Student: The target's only tyrosine sits in a largely helical binding site. What does that site want from a minibinder?

The target is a DUF6457 domain-containing protein from Actinomycetota: MNVLREWTELVCRELGVDPATVDRDALLDLTKEVAHGVTRPAAPLTAYVLGLAQGAGSAPPDAVERLTALAQEWERKAAETTGDR

The starting binder is: SNNEEENEGLTFKELVYGFLYTLIVIMDFMEDEADKEFAKEVLKDVVKAVKNGDLEALRKIRKRVIDYFEKLDQ

Tutor: Every structure and binding outcome here is a computed prediction, not a measurement. The binder's first helix lies along the site, its second reaches target Trp7, and its third meets that tyrosine, Tyr48. Each design modifies the best binder so far, the baseline.

Student: Is Tyr17Ser/Leu23Lys neutral for binding?

Tutor: No, it is predicted to be highly detrimental. In the first helix, Tyr17 rests against target Val17, Gly51, Gln54 and Gly55, while Leu23 meets target Trp7 and Val11. The variant cannot be placed reliably, perhaps because it loses a ring and brings charge to a nonpolar patch.

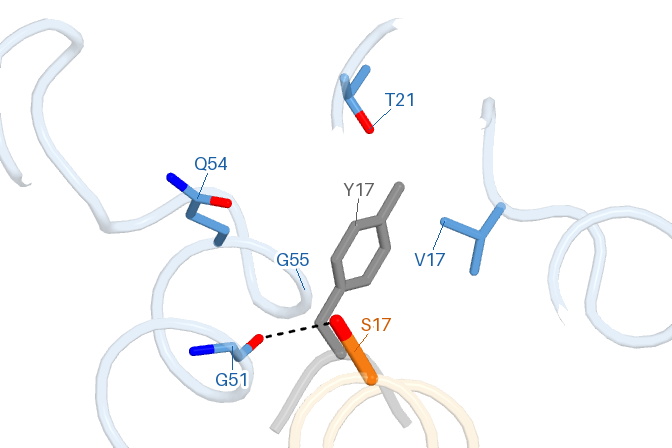
Tyr17Ser, with the old side chain gray, the new one orange, and target residues including Val17 and Gln54 blue. The close-ups each come from a single predicted structure, whose polar contacts are dashed; the text counts only contacts that most of the models share.

Student: Does Lys13Arg/Phe19Leu hurt or help?

Tutor: It helps predicted binding and becomes the baseline. Arg13 adds a hydrogen bond to the backbone of target Gly55, and Leu19 settles against target Tyr48, which phenylalanine only grazes. Either arginine's reach or leucine's fit could be responsible.

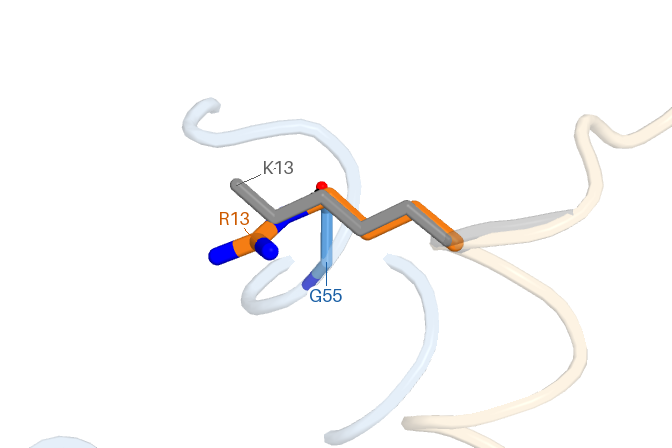
Lys13Arg beside target Gly55.

Student: I wonder whether Gly18Asn/Phe29Tyr makes a weaker binder.

Tutor: Yes, far weaker in the prediction, with no dependable binding arrangement. Binder Gly18 lies close to target Ala47, Tyr48 and Gly51, where a side chain may not fit. Binder Phe29's contacts with target Thr31, Lys32, Ala35 and Arg40 could also be disturbed.

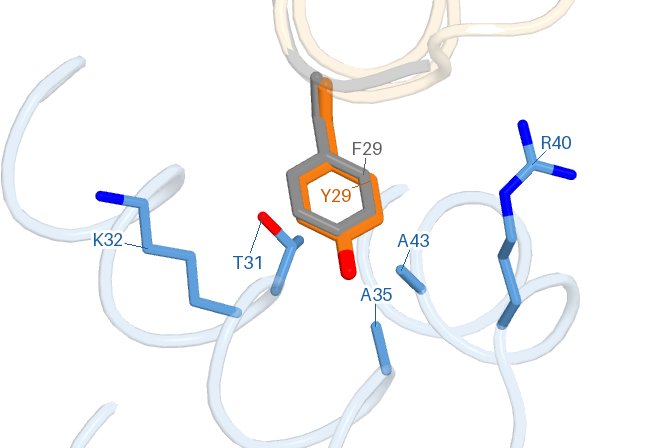
Phe29Tyr with target Thr31, Lys32 and Arg40.

Student: Which binds more tightly, Glu14Asp/Val16Lys/Tyr17Lys/Leu72His or the baseline?

Tutor: The baseline, by a wide predicted margin. Lys17 loses tyrosine's contacts with target Val17 and Gln54 and its hydrogen bond to target Thr21, while His72 scarcely reaches target Pro41. Asp14 and Lys16 gain hydrogen bonds to the target backbone, apparently too little compensation.

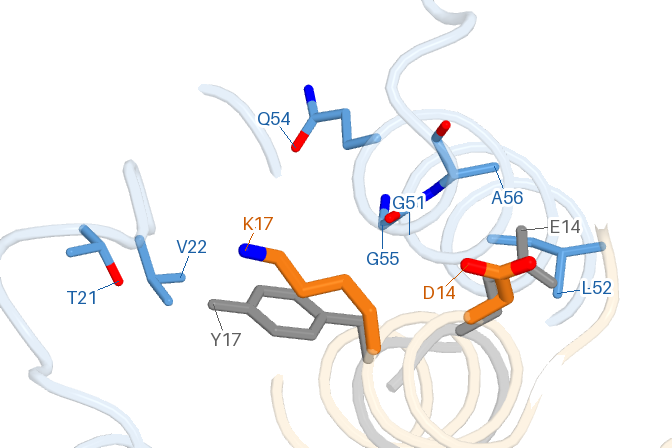
Tyr17Lys and Glu14Asp near target Thr21, Gln54 and Ala56.

Student: Does Glu14Asp/Tyr17Thr/Ile24Val/Phe29Ser make the binder less effective?

Tutor: Yes, much less effective, as modelled. Val24 still meets target Thr8 and Leu27, but Thr17 retains only target Gly51 and Gly55, and Ser29 gives up most of phenylalanine's contacts. Shrinking several side chains together probably leaves too much surface uncovered.

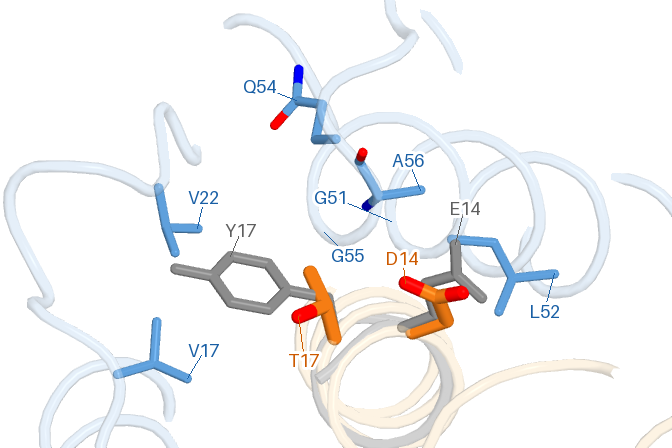
Tyr17Thr and Glu14Asp near target Val17, Gly55 and Ala56.

Student: Does Glu14Gln/Leu19Ile/Tyr21Glu/Phe69Tyr improve recognition?

Tutor: No, predicted recognition worsens greatly. Glu21 loses tyrosine's contacts with target Val22, Leu50 and Gln54, and its charge likely suits this mostly nonpolar patch poorly. Ile19 also slips away from target Tyr48, although Gln14 and Tyr69 broaden their contacts.

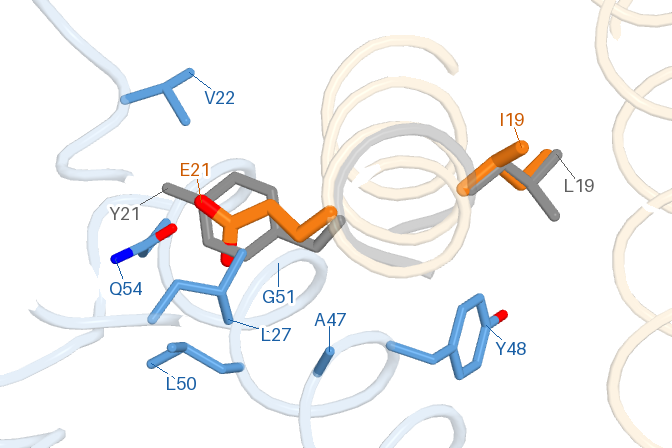
Tyr21Glu and Leu19Ile with target Val22, Tyr48 and Leu50.

Student: Is Leu20Ile/Phe29Lys a neutral change?

Tutor: No, it is computed to be detrimental. Ile20 keeps target Val11, Leu15 and Val17 but loses Cys12, so the position of the branch may matter. Lys29 hydrogen-bonds to the backbone of target Leu28 while letting go of target Ala35 and Arg40.

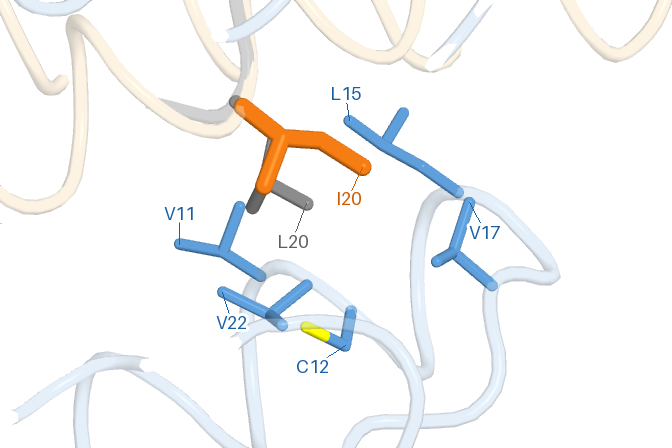
Leu20Ile among target Val11, Cys12, Leu15 and Val17.

Student: Say whether Arg13Leu/Tyr17Phe/Asp28Thr/Arg62Leu hurts or helps.

Tutor: It hurts predicted binding badly. Each substitution removes a polar link: respectively, hydrogen bonds to target Gly55 and Thr21, a salt bridge to target Arg24, and a hydrogen bond to target Tyr48. Much of the packing survives, suggesting that some of those links matter, though not which.

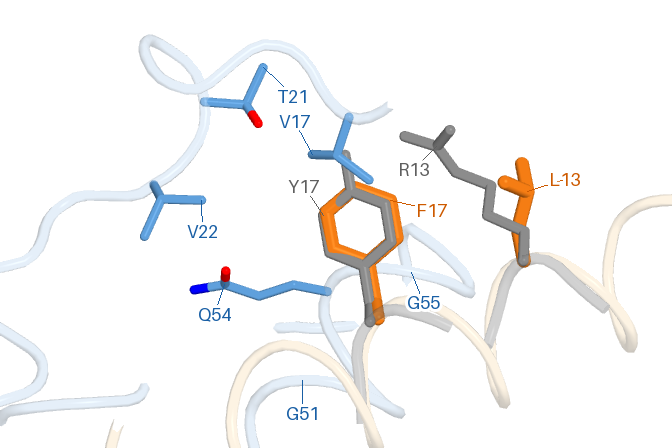
Tyr17Phe and Arg13Leu near target Thr21 and Gly55.

Student: Might Leu10Val/Tyr21Ala make a weaker binder?

Tutor: Yes, it is expected to be far weaker. Binder Tyr21 spans target Val22, Leu27, Ala47, Leu50, Gly51 and Gln54, whereas alanine reaches only Ala47, probably leaving a hollow. In the binder's loop, the shorter Val10 also largely loses target Leu52.

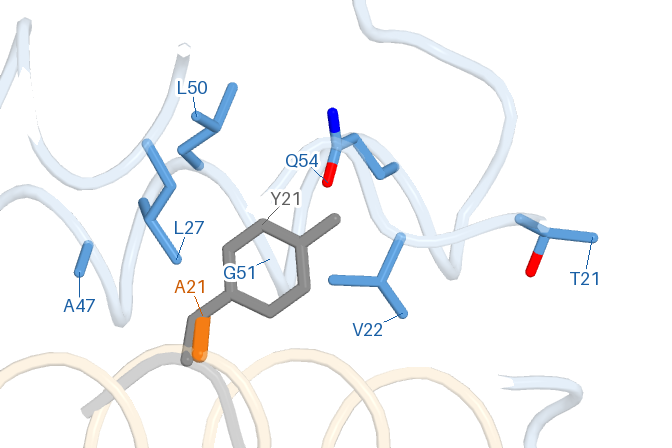
Tyr21Ala with target Val22, Leu27, Ala47 and Leu50.

Student: Compare Gly18Tyr/Asp28Leu with the baseline: which binds more tightly?

Tutor: The baseline is predicted to, by far, and the variant finds no convincing placement. Leucine cannot keep binder Asp28's salt bridge to target Arg24. This is also another replacement of binder Gly18, consistent with crowding against the target helix, though neither design isolates it.

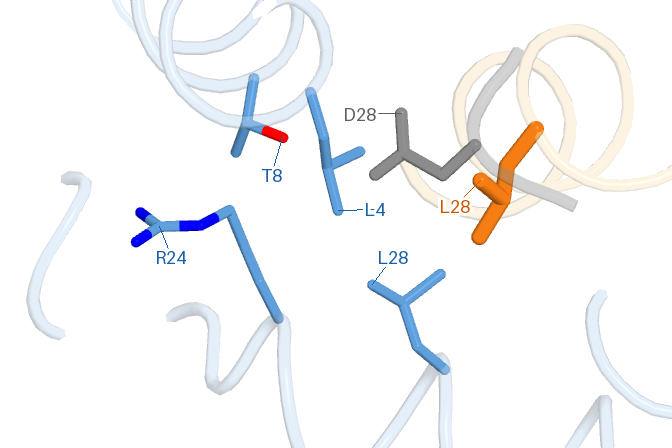
Asp28Leu near target Leu4, Arg24 and Leu28.

Student: Does Leu15Met/Asp28Gly/Phe29Ile/Leu72Val render the binder less effective?

Tutor: No, it is predicted to be about equally effective, so the baseline stays. Met15 remains marginal, Val72 keeps target Pro41, and Ile29 trades target Ala35 and Arg40 for Leu28 and Ala43. Gly28 gives up the salt bridge, which therefore looks dispensable, unless binder Leu23's renewed contacts with target Trp7 and Val11 compensate.

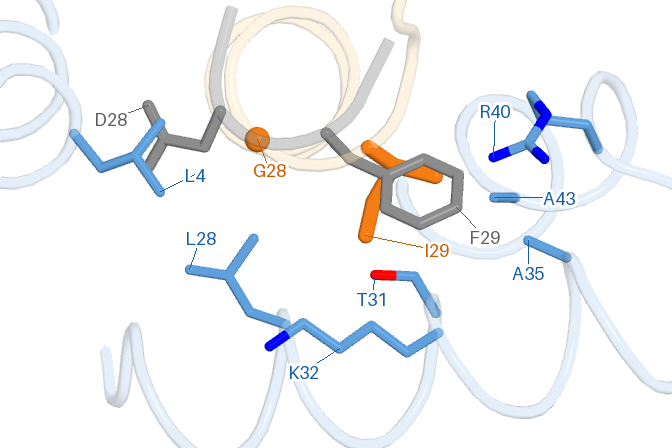
Phe29Ile and Asp28Gly with target Leu28, Thr31 and Ala43.

Student: Does Leu10Asp/Tyr17Leu/Thr22Phe/Ile26Arg confer better recognition?

Tutor: No, modelled recognition is far worse, with no trustworthy complex. Binder Thr22 and Ile26 only brush target Pro44, so larger residues might collide there. Losing the binder's Tyr17 ring and placing a charge beside target Leu52 are also plausible causes.

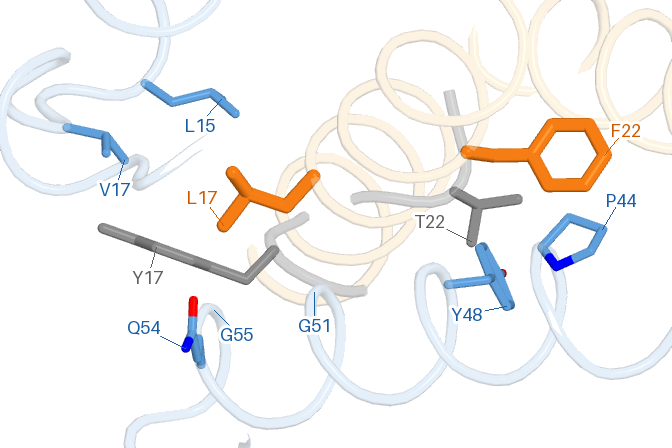
Tyr17Leu and Thr22Phe near target Val17, Pro44 and Tyr48.

Student: Is Leu20Ile/Phe29Gln neutral as far as binding goes?

Tutor: No, the prediction is unfavorable. Gln29 exchanges phenylalanine's packing for contact with target Leu28 and hydrogen bonds to its backbone and to target Thr31. Ile20 loses target Val11 and, again, Cys12. Both isoleucine designs also alter binder position 29, so the cause stays unresolved.

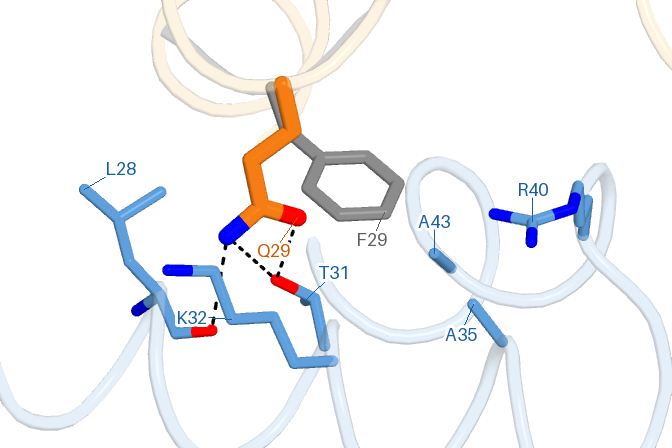
Phe29Gln beside target Leu28 and Thr31.

Student: Does Glu14Asp/Val50Ala help or hurt?

Tutor: It hurts, according to the prediction. Asp14 keeps target Ala56 and adds a hydrogen bond to its backbone, but Ala50, in the second helix, hardly reaches target Leu15. Losing valine's nonpolar cover may outweigh an exposed hydrogen bond, or aspartate may carry its own cost.

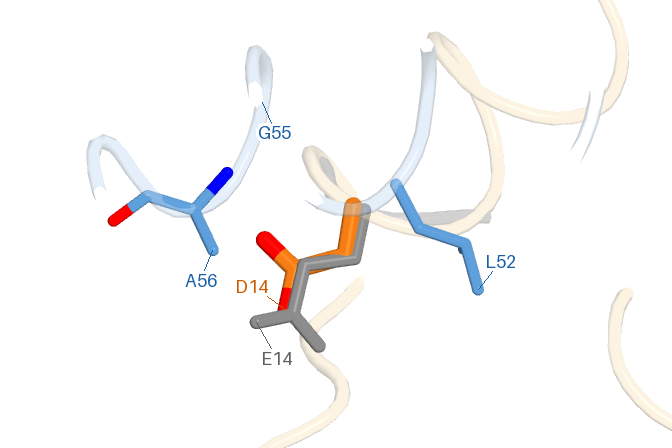
Glu14Asp near target Leu52, Gly55 and Ala56.

Student: Can you tell me if Arg13Lys/Met27Arg/Val50Ala/Arg62Glu weakens binding?

Tutor: Yes, predicted binding is weaker. Lys13 lacks the hydrogen bond to target Gly55, Arg27 abandons methionine's contact with target Trp7, and Ala50 again falls short of target Leu15. Glu62 still hydrogen-bonds to target Tyr48 despite the reversed charge.

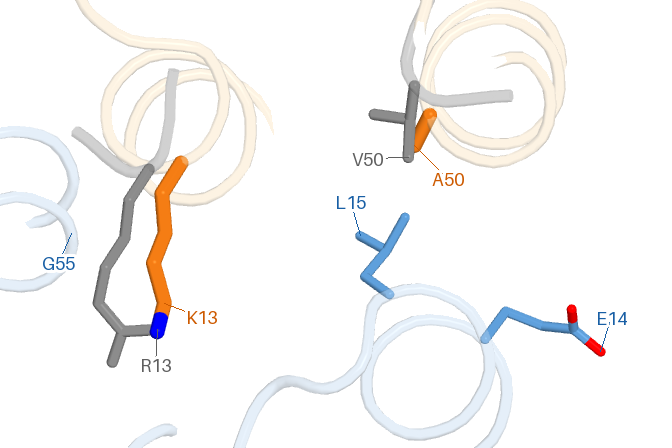
Arg13Lys and Val50Ala with target Glu14, Leu15 and Gly55.

Student: Which holds the target more tightly, Phe29Thr/Met30Phe/Arg62Ser/Asp73Ala or the baseline?

Tutor: The variant does in the prediction, and it becomes the baseline. Thr29 surrenders most of its packing, but Phe30, in the adjoining loop, lies against target Arg40 and Pro44, where methionine makes little contact. Ala73 closes on target Pro41, and Ser62 keeps the hydrogen bond to target Tyr48. Better nonpolar cover of the prolines may explain the gain, though no substitution earns sole credit.

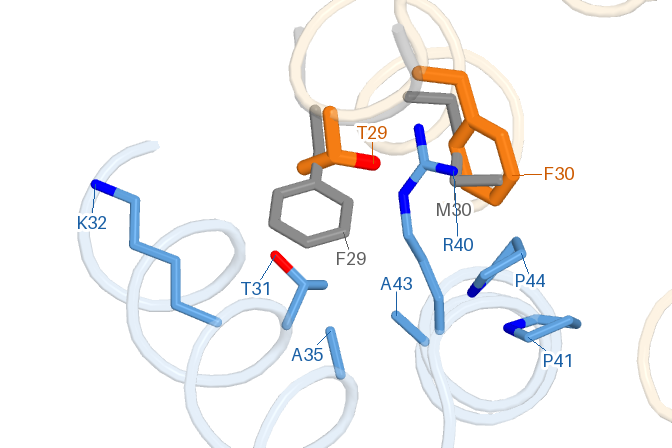
Phe29Thr and Met30Phe near target Thr31, Arg40 and Pro44.

Student: Which design is best overall?

Tutor: The one carrying Lys13Arg/Phe19Leu plus Phe29Thr/Met30Phe/Arg62Ser/Asp73Ala. It is predicted to bind far better than the start, with a confidently modelled interface.

Its sequence is: SNNEEENEGLTFRELVYGLLYTLIVIMDTFEDEADKEFAKEVLKDVVKAVKNGDLEALRKISKRVIDYFEKLAQ

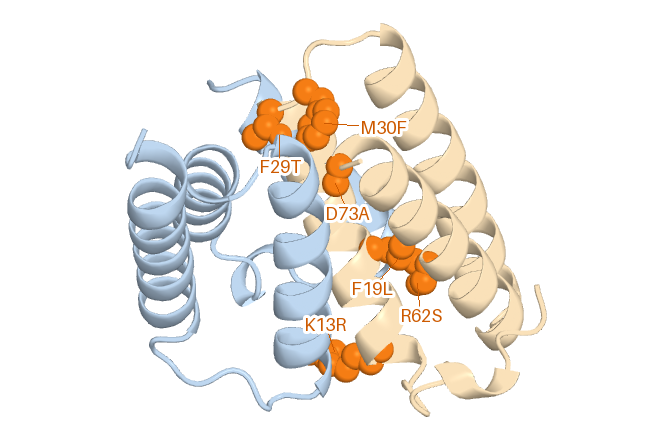
The final complex, with the target pale blue, the binder pale orange, and side chains that differ from the start as orange spheres.

Student: So what does this target want?

Tutor: The predictions favor a first helix with large aromatics, Tyr17 and Tyr21, spread around target Gly51, and Leu20 against target Val11, Cys12 and Leu15. They favor nonpolar cover at the flanks: binder Met27 on target Trp7, binder Val50 on target Leu15, and binder Phe30, Phe69 and Ala73 over target Pro41 and Pro44. Binder Arg13 supplies a hydrogen bond to the backbone of target Gly55, while target Tyr48 is met by binder Leu19 and a hydrogen-bonding side chain at position 62.

Binder positions 28 and 29 seem more forgiving. The predictions disfavor designs that shrink or charge the binder's two central tyrosines, enlarge its Gly18, or trade nonpolar packing for peripheral hydrogen bonds. Because the substitutions always come in groups, each single-position preference remains an inference.